Engineer: Which surface of the heme ABC exporter ATP-binding protein CcmA, from Parvibaculaceae, does this 73-residue minibinder cover?

The target sequence is MTALLHVTDLACRRGTRALFAGVSFRLSGGEALVVTGPNGTGKSSLLRILAGLLEEEAGEISQDAEMLYLGHLDALKPQLTVRENLRFWVGMFGGEGDLDAALARFGLGHIPELAAGVLSAGQRRRLTLARFSCFLGADSARPVWLMDEPDSALDDAGRALLDDLLAEHLQRGGIVVAATHRGLGIPAQALRLGVAEPVS

The starting binder is HLTEEEAMEIAQELIPIYAKETKEVADAKGIEVSEKFLKKVLQKRAESEGTGLNAIERVHNIFALLISIIFSD

Predicted starting complex, target first:
Amino acid sequence: MTALLHVTDLACRRGTRALFAGVSFRLSGGEALVVTGPNGTGKSSLLRILAGLLEEEAGEISQDAEMLYLGHLDALKPQLTVRENLRFWVGMFGGEGDLDAALARFGLGHIPELAAGVLSAGQRRRLTLARFSCFLGADSARPVWLMDEPDSALDDAGRALLDDLLAEHLQRGGIVVAATHRGLGIPAQALRLGVAEPVS
Amino acid sequence: HLTEEEAMEIAQELIPIYAKETKEVADAKGIEVSEKFLKKVLQKRAESEGTGLNAIERVHNIFALLISIIFSD
């Protein structure tokens, strides 16, 4: 069935500073949210709250679907090969598919036995996107994707691959919540952070 | 093959272990988290049916997500 992510009056505080308050949105399968705003306004904190790592100050979150997270770092084991890294993370999250086809899709098909530690930043991000291609759509093991600046370190070709990946996920009924400065090449609801609640 | 009741009993034993491990990994990375809150999150996911997974698998899945976030930040 279609996944649903429903957030009501969500608030987040860091120390004495309110990062955001009154945040509400609702996503059904096939829908995306793009979260924008200056650095330090709580974009990453919002994703961490949705994933369950950070406790919200107030509000409610209704969501039972499994999630996958893309952060600022690519979480690669530098001593393992490209293929071994992909296998590890896909296996850890219960993904399926042809791993070599995933590597080929993201321009890594010629280096599956290369140690991940020698990859460029762009190659590391492409490897992370290959991982996500193993979890497409509502029926995948991880239908909800939480993505923090997913287009970072990518050239124009890499960004096109990202946009295609996201479009395919949405077409198959997946959900995307992405924090980004410049938006993405997919239809999305927009949420702008940047208004802190006054400290009373 | 485990019944859901048997899986839930095992999941209840895993929850404090996974919460402690998540806290330790987060502390090593300088990320502030509450072990009490992590137990609440893990418990909520253990009780959240509807995916065809048993309670052990559900608890493991959220643990894996939390670890991946910590290593991705």

Analyst: It covers a patch of loops, strands and helices, mainly with its second and third helices. The target offers nonpolar surface at Leu53, Tyr69 and Phe93, and charges at Arg48 and Glu66. All structures and outcomes here are model predictions, untested by experiment. Each trial is compared with the parent sequence, the best design so far.

Engineer: Before I order L38K, is it predicted to hurt binding?

Analyst: Binder Leu38, in the second helix, grazes target Gly52 and Leu53. Yes, predicted binding suffers greatly. No reliable pose emerges, perhaps because lysine brings a charge to a nonpolar spot.

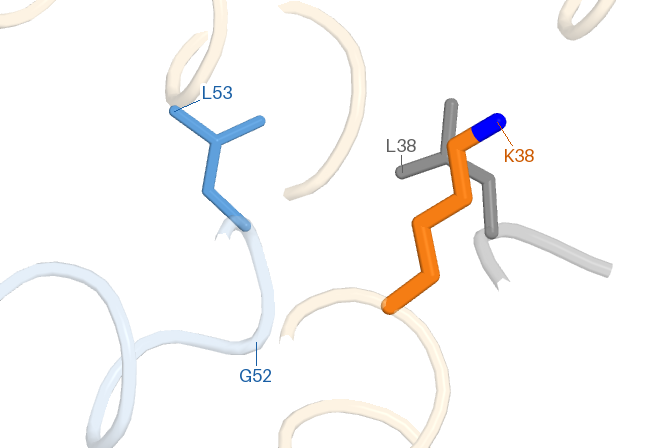
L38K laid onto the parent's pose, with the old side chain gray, the new one orange, and target Gly52 and Leu53 blue. Only one of the repeated predictions is pictured each time, with dashes for its possible hydrogen bonds; a bond that most other predictions lack is treated as absent in the text.

Engineer: Were the binder to carry S72E, how would it fare?

Analyst: Binder Ser72, in the third helix, rests against target Tyr69 and forms backbone-to-backbone hydrogen bonds with target His72 and Leu73. The variant is expected to fare far worse. It has no dependable placement; glutamate may be too large where the backbones meet.

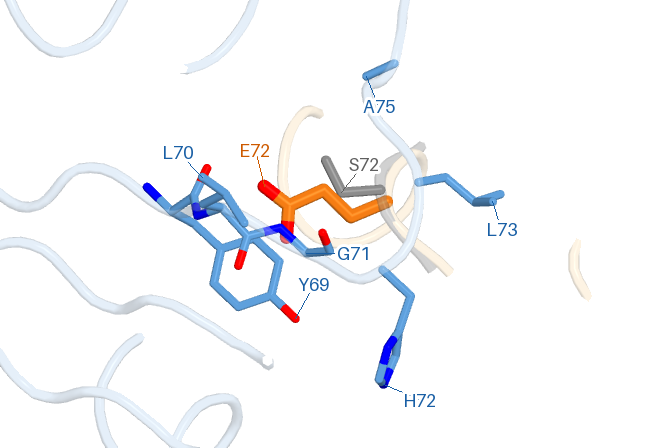
S72E laid onto the parent's pose, near target Tyr69, His72 and Leu73.

Engineer: Explain what F37H does to binding.

Analyst: Binder Phe37, in the second helix, lies against target Leu54 and Glu55. The substitution greatly enhances predicted binding. Histidine keeps those contacts and hydrogen-bonds to the backbone of target Gly52 and Leu54, while binder Lys44 gains a bond to target Ile61's backbone. A ring with polar nitrogens probably suits this loop. F37H is carried forward.

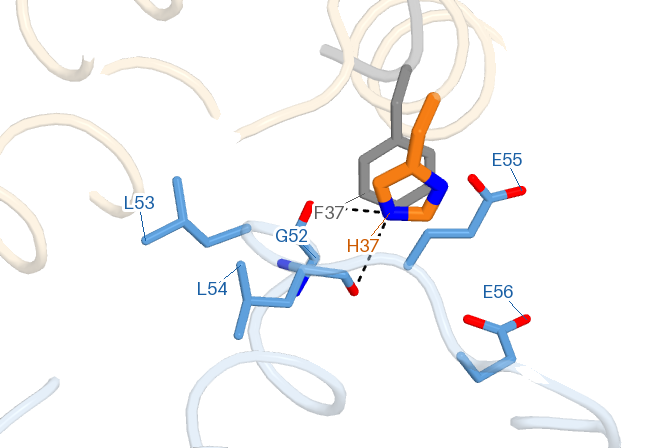
F37H beside target Gly52, Leu54 and Glu55.

Engineer: Before I69W goes on the order sheet, should I expect it to hurt?

Analyst: Binder Ile69, in the third helix, touches target Leu53 and Tyr69. Yes, modelled binding suffers badly. Tryptophan touches both too, but binder Val33 loses target Leu53, and binder His37 loses target Gly52 and Glu55. New contacts, including a salt bridge from binder Lys44 to target Glu56, do not compensate. The bulky ring probably shifts the binder.

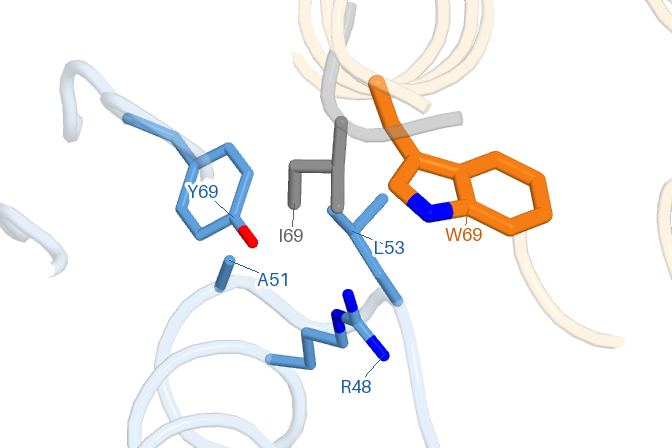
I69W with target Leu53 and Tyr69.

Engineer: How would a binder carrying H60R and I69V fare?

Analyst: Binder His60, also in the third helix, has no lasting target contact, while Ile69 meets target Leu53 and Tyr69. The pair is predicted to do better. Arg60 finds no steady partner and Val69 keeps the same ones, so the contacts do not explain the gain, and this trial cannot credit either alone. Both join the parent sequence.

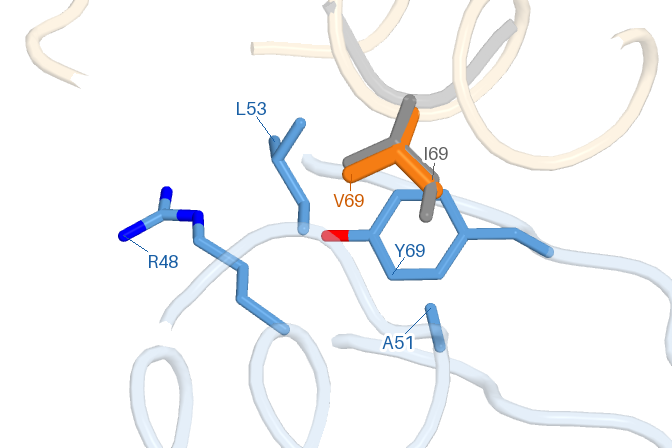
I69V with target Leu53 and Tyr69.

Engineer: Explain the effect of R45Y.

Analyst: Binder Arg45, in the second helix, forms a salt bridge with target Glu66. The substitution severely impairs computed binding. Tyrosine lies against target Phe93 instead, and binder Leu38 and Asn61 lose their packing against target Leu53 and Arg142, respectively. The charge pair probably helps position the helix.

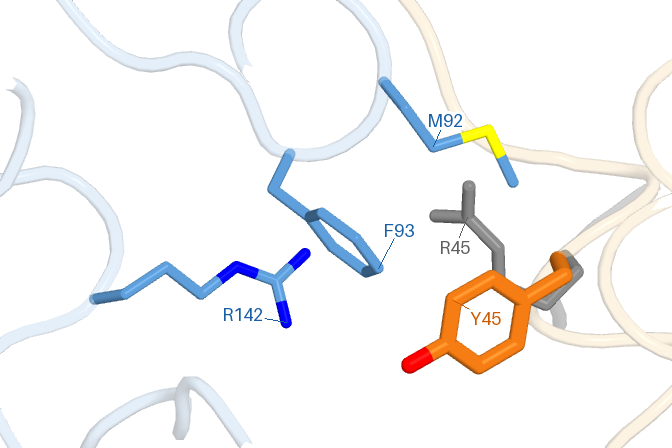
R45Y near target Met92, Phe93 and Arg142, with the old binder laid onto the new pose.

Engineer: Before I order V33Y with L66F, is binding expected to suffer?

Analyst: Binder Val33, in a loop, touches target Leu53, and binder Leu66, in the third helix, covers target Gly52 and Leu53. Yes, the predicted loss is large. No convincing complex forms. The rings may crowd that target loop, though either substitution could be responsible.

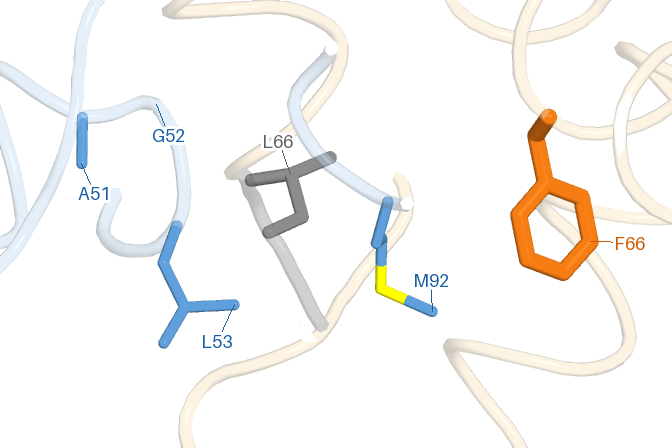
L66F laid onto the parent's pose, near target Gly52 and Leu53.

Engineer: Were the binder to carry V69I, how would it compare?

Analyst: Binder Val69 sits against target Leu53 and Tyr69. The variant is predicted to be on par with the parent sequence, so valine stays. Isoleucine has the same partners. Since restoring it costs nothing evident, the earlier gain probably comes from H60R.

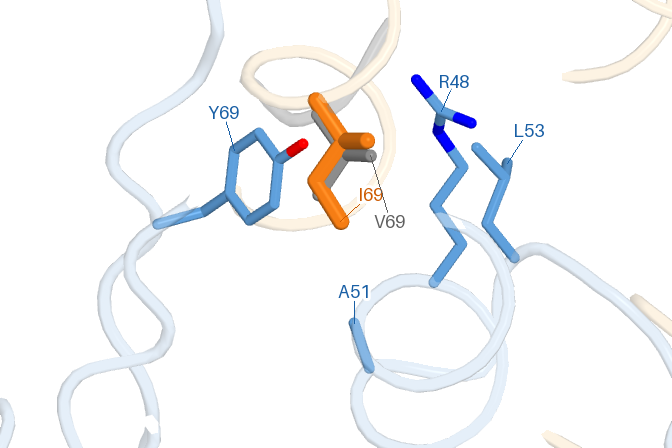
V69I with target Leu53 and Tyr69.

Engineer: Explain what L38A and R45Y do together.

Analyst: Binder Leu38 leans on target Leu53, and binder Arg45 pairs with target Glu66. Together the substitutions sharply impair predicted binding. No trustworthy pose remains. R45Y is already very damaging alone, so alanine's share is unclear.

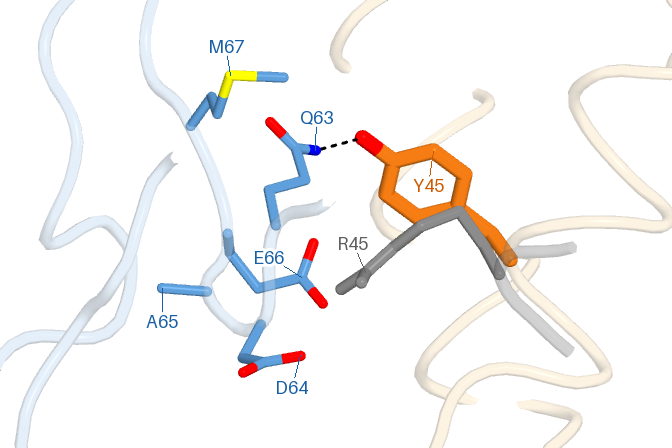
R45Y near target Asp64 and Glu66.

Engineer: Before I put I62Q on the order sheet, is it predicted to hurt?

Analyst: Binder Ile62, in the third helix, only brushes target Ala51. No, the substitution is actually expected to help. Glutamine hydrogen-bonds to that alanine's backbone, probably satisfying a polar group that isoleucine cannot. I62Q enters the parent sequence.

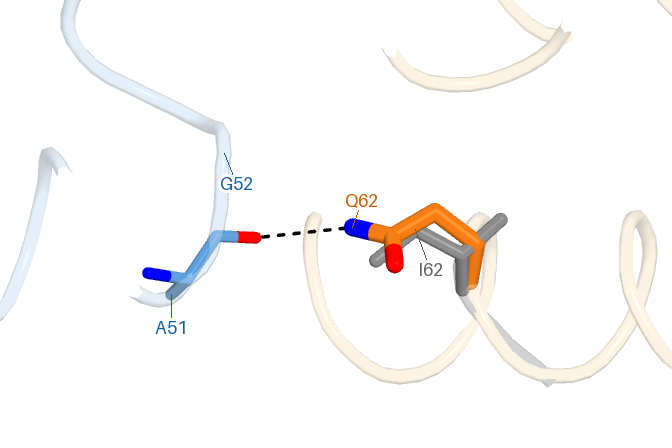
I62Q beside target Ala51 and Gly52.

Engineer: How would the binder fare with L38P and L53V?

Analyst: Binder Leu38 contacts target Leu53, while the binder's own Leu53, in a loop, rests on target Glu66. The prediction is far worse than for the parent sequence. The binder cannot be placed with confidence. Proline may disrupt the second helix, but the two effects are not separated.

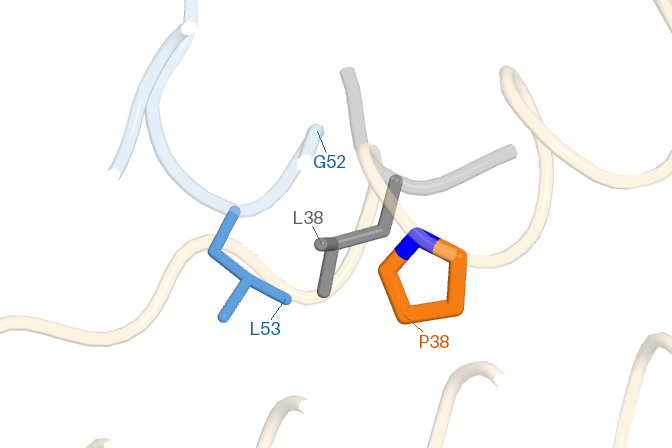
L38P beside target Gly52 and Leu53.

Engineer: Explain what S34Y with L66M does.

Analyst: Binder Ser34, in a loop, skims target Glu55, and binder Leu66 covers target Gly52 and Leu53. The pair strongly impairs modelled binding. Without a reliable pose, the cause is uncertain: tyrosine may be too bulky, or flexible methionine may fit less snugly.

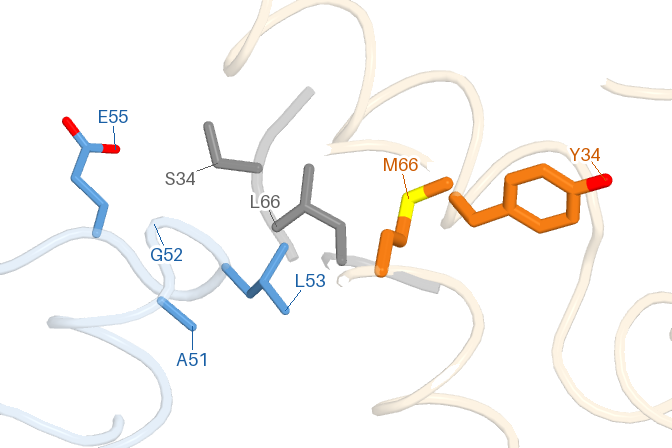
L66M and S34Y with target Gly52, Leu53 and Glu55.

Engineer: Before I order I70V, should I expect a cost?

Analyst: Binder Ile70, in the third helix, touches target Leu53. No, the substitution is predicted to be essentially neutral. Valine keeps that contact, and binder Ala64 picks up target Met92. The extra carbon seems dispensable, but the parent sequence keeps isoleucine.

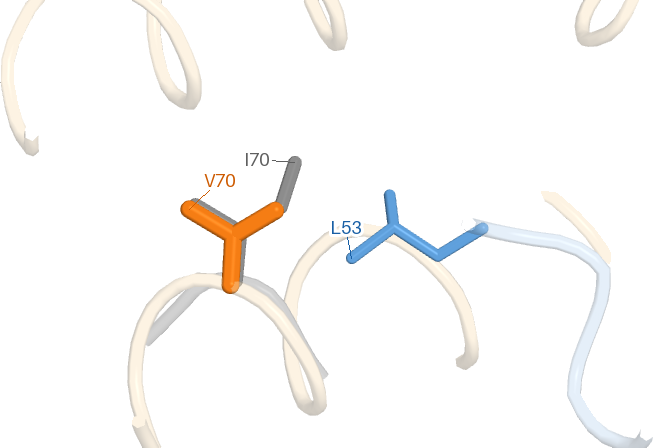
I70V beside target Leu53.

Engineer: Were the binder to carry K44E, how would it do?

Analyst: Binder Lys44, in the second helix, hydrogen-bonds to target Ile61's backbone. Expected binding is on par with the parent sequence. Glutamate has no stable target contact, suggesting that the bond contributes little. Lysine stays.

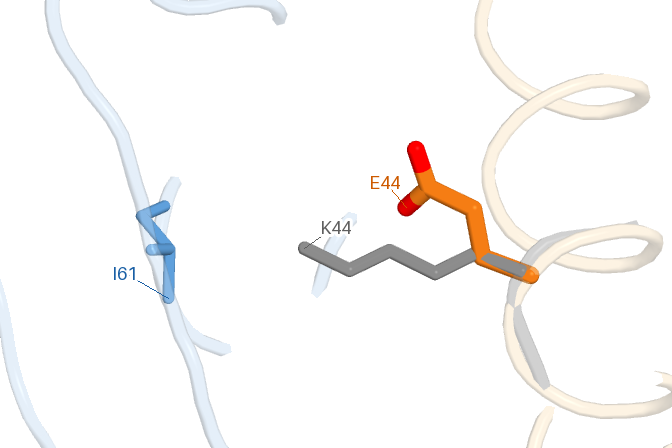
K44E near target Ile61.

Engineer: Explain what H37T does to binding.

Analyst: Binder His37 bonds to target Gly52's backbone and lies against target Leu54 and Glu55. The substitution impairs predicted binding. Threonine touches and hydrogen-bonds to Glu55 but gives up the other two, and binder Leu38 loses target Leu53. Threonine is probably too short to span the loop, and histidine stays.

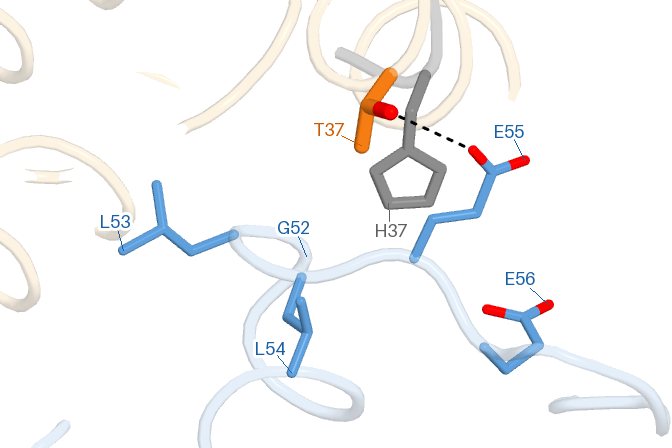
H37T beside target Gly52, Leu54 and Glu55.

Engineer: Which design ranks best overall?

Analyst: The one carrying F37H, H60R, I62Q and I69V. It is predicted to bind far better than the start, with a confidently modelled interface.

Its sequence is HLTEEEAMEIAQELIPIYAKETKEVADAKGIEVSEKHLKKVLQKRAESEGTGLNAIERVRNQFALLISVIFSD

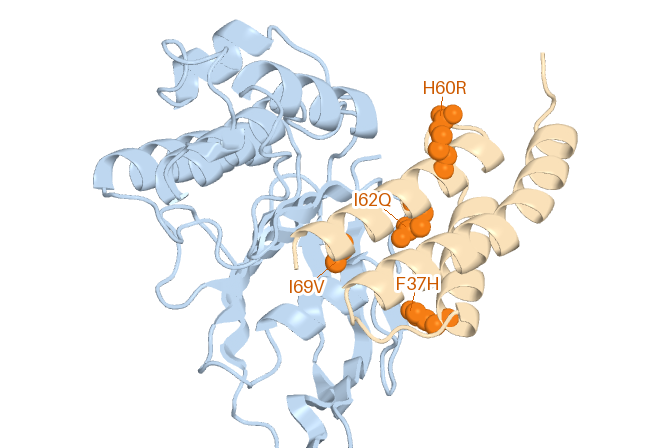
The whole final complex, with the target pale blue, the binder pale orange and side chains that differ from the start as orange spheres.

Engineer: What does this target want from a binder?

Analyst: The predictions favor aliphatic side chains around target Leu53, supplied by binder Val33, Leu38, Leu66 and either valine or isoleucine at 69 and 70. They favor hydrogen bonds to the neighboring target backbone, from binder His37 to Gly52 and binder Gln62 to Ala51. They also favor binder Arg45 opposite target Glu66, and a small residue, serine, at binder position 72. Binder Arg60 appears helpful without a steady contact, while position 44 tolerates either charge.

They argue against lysine at binder position 38, tyrosine at 45, tryptophan at 69, glutamate at 72, and phenylalanine or threonine at 37. Proline or alanine at 38 and the substitutions at 33, 34, 53 and 66 also warrant caution, though that evidence comes only from paired changes.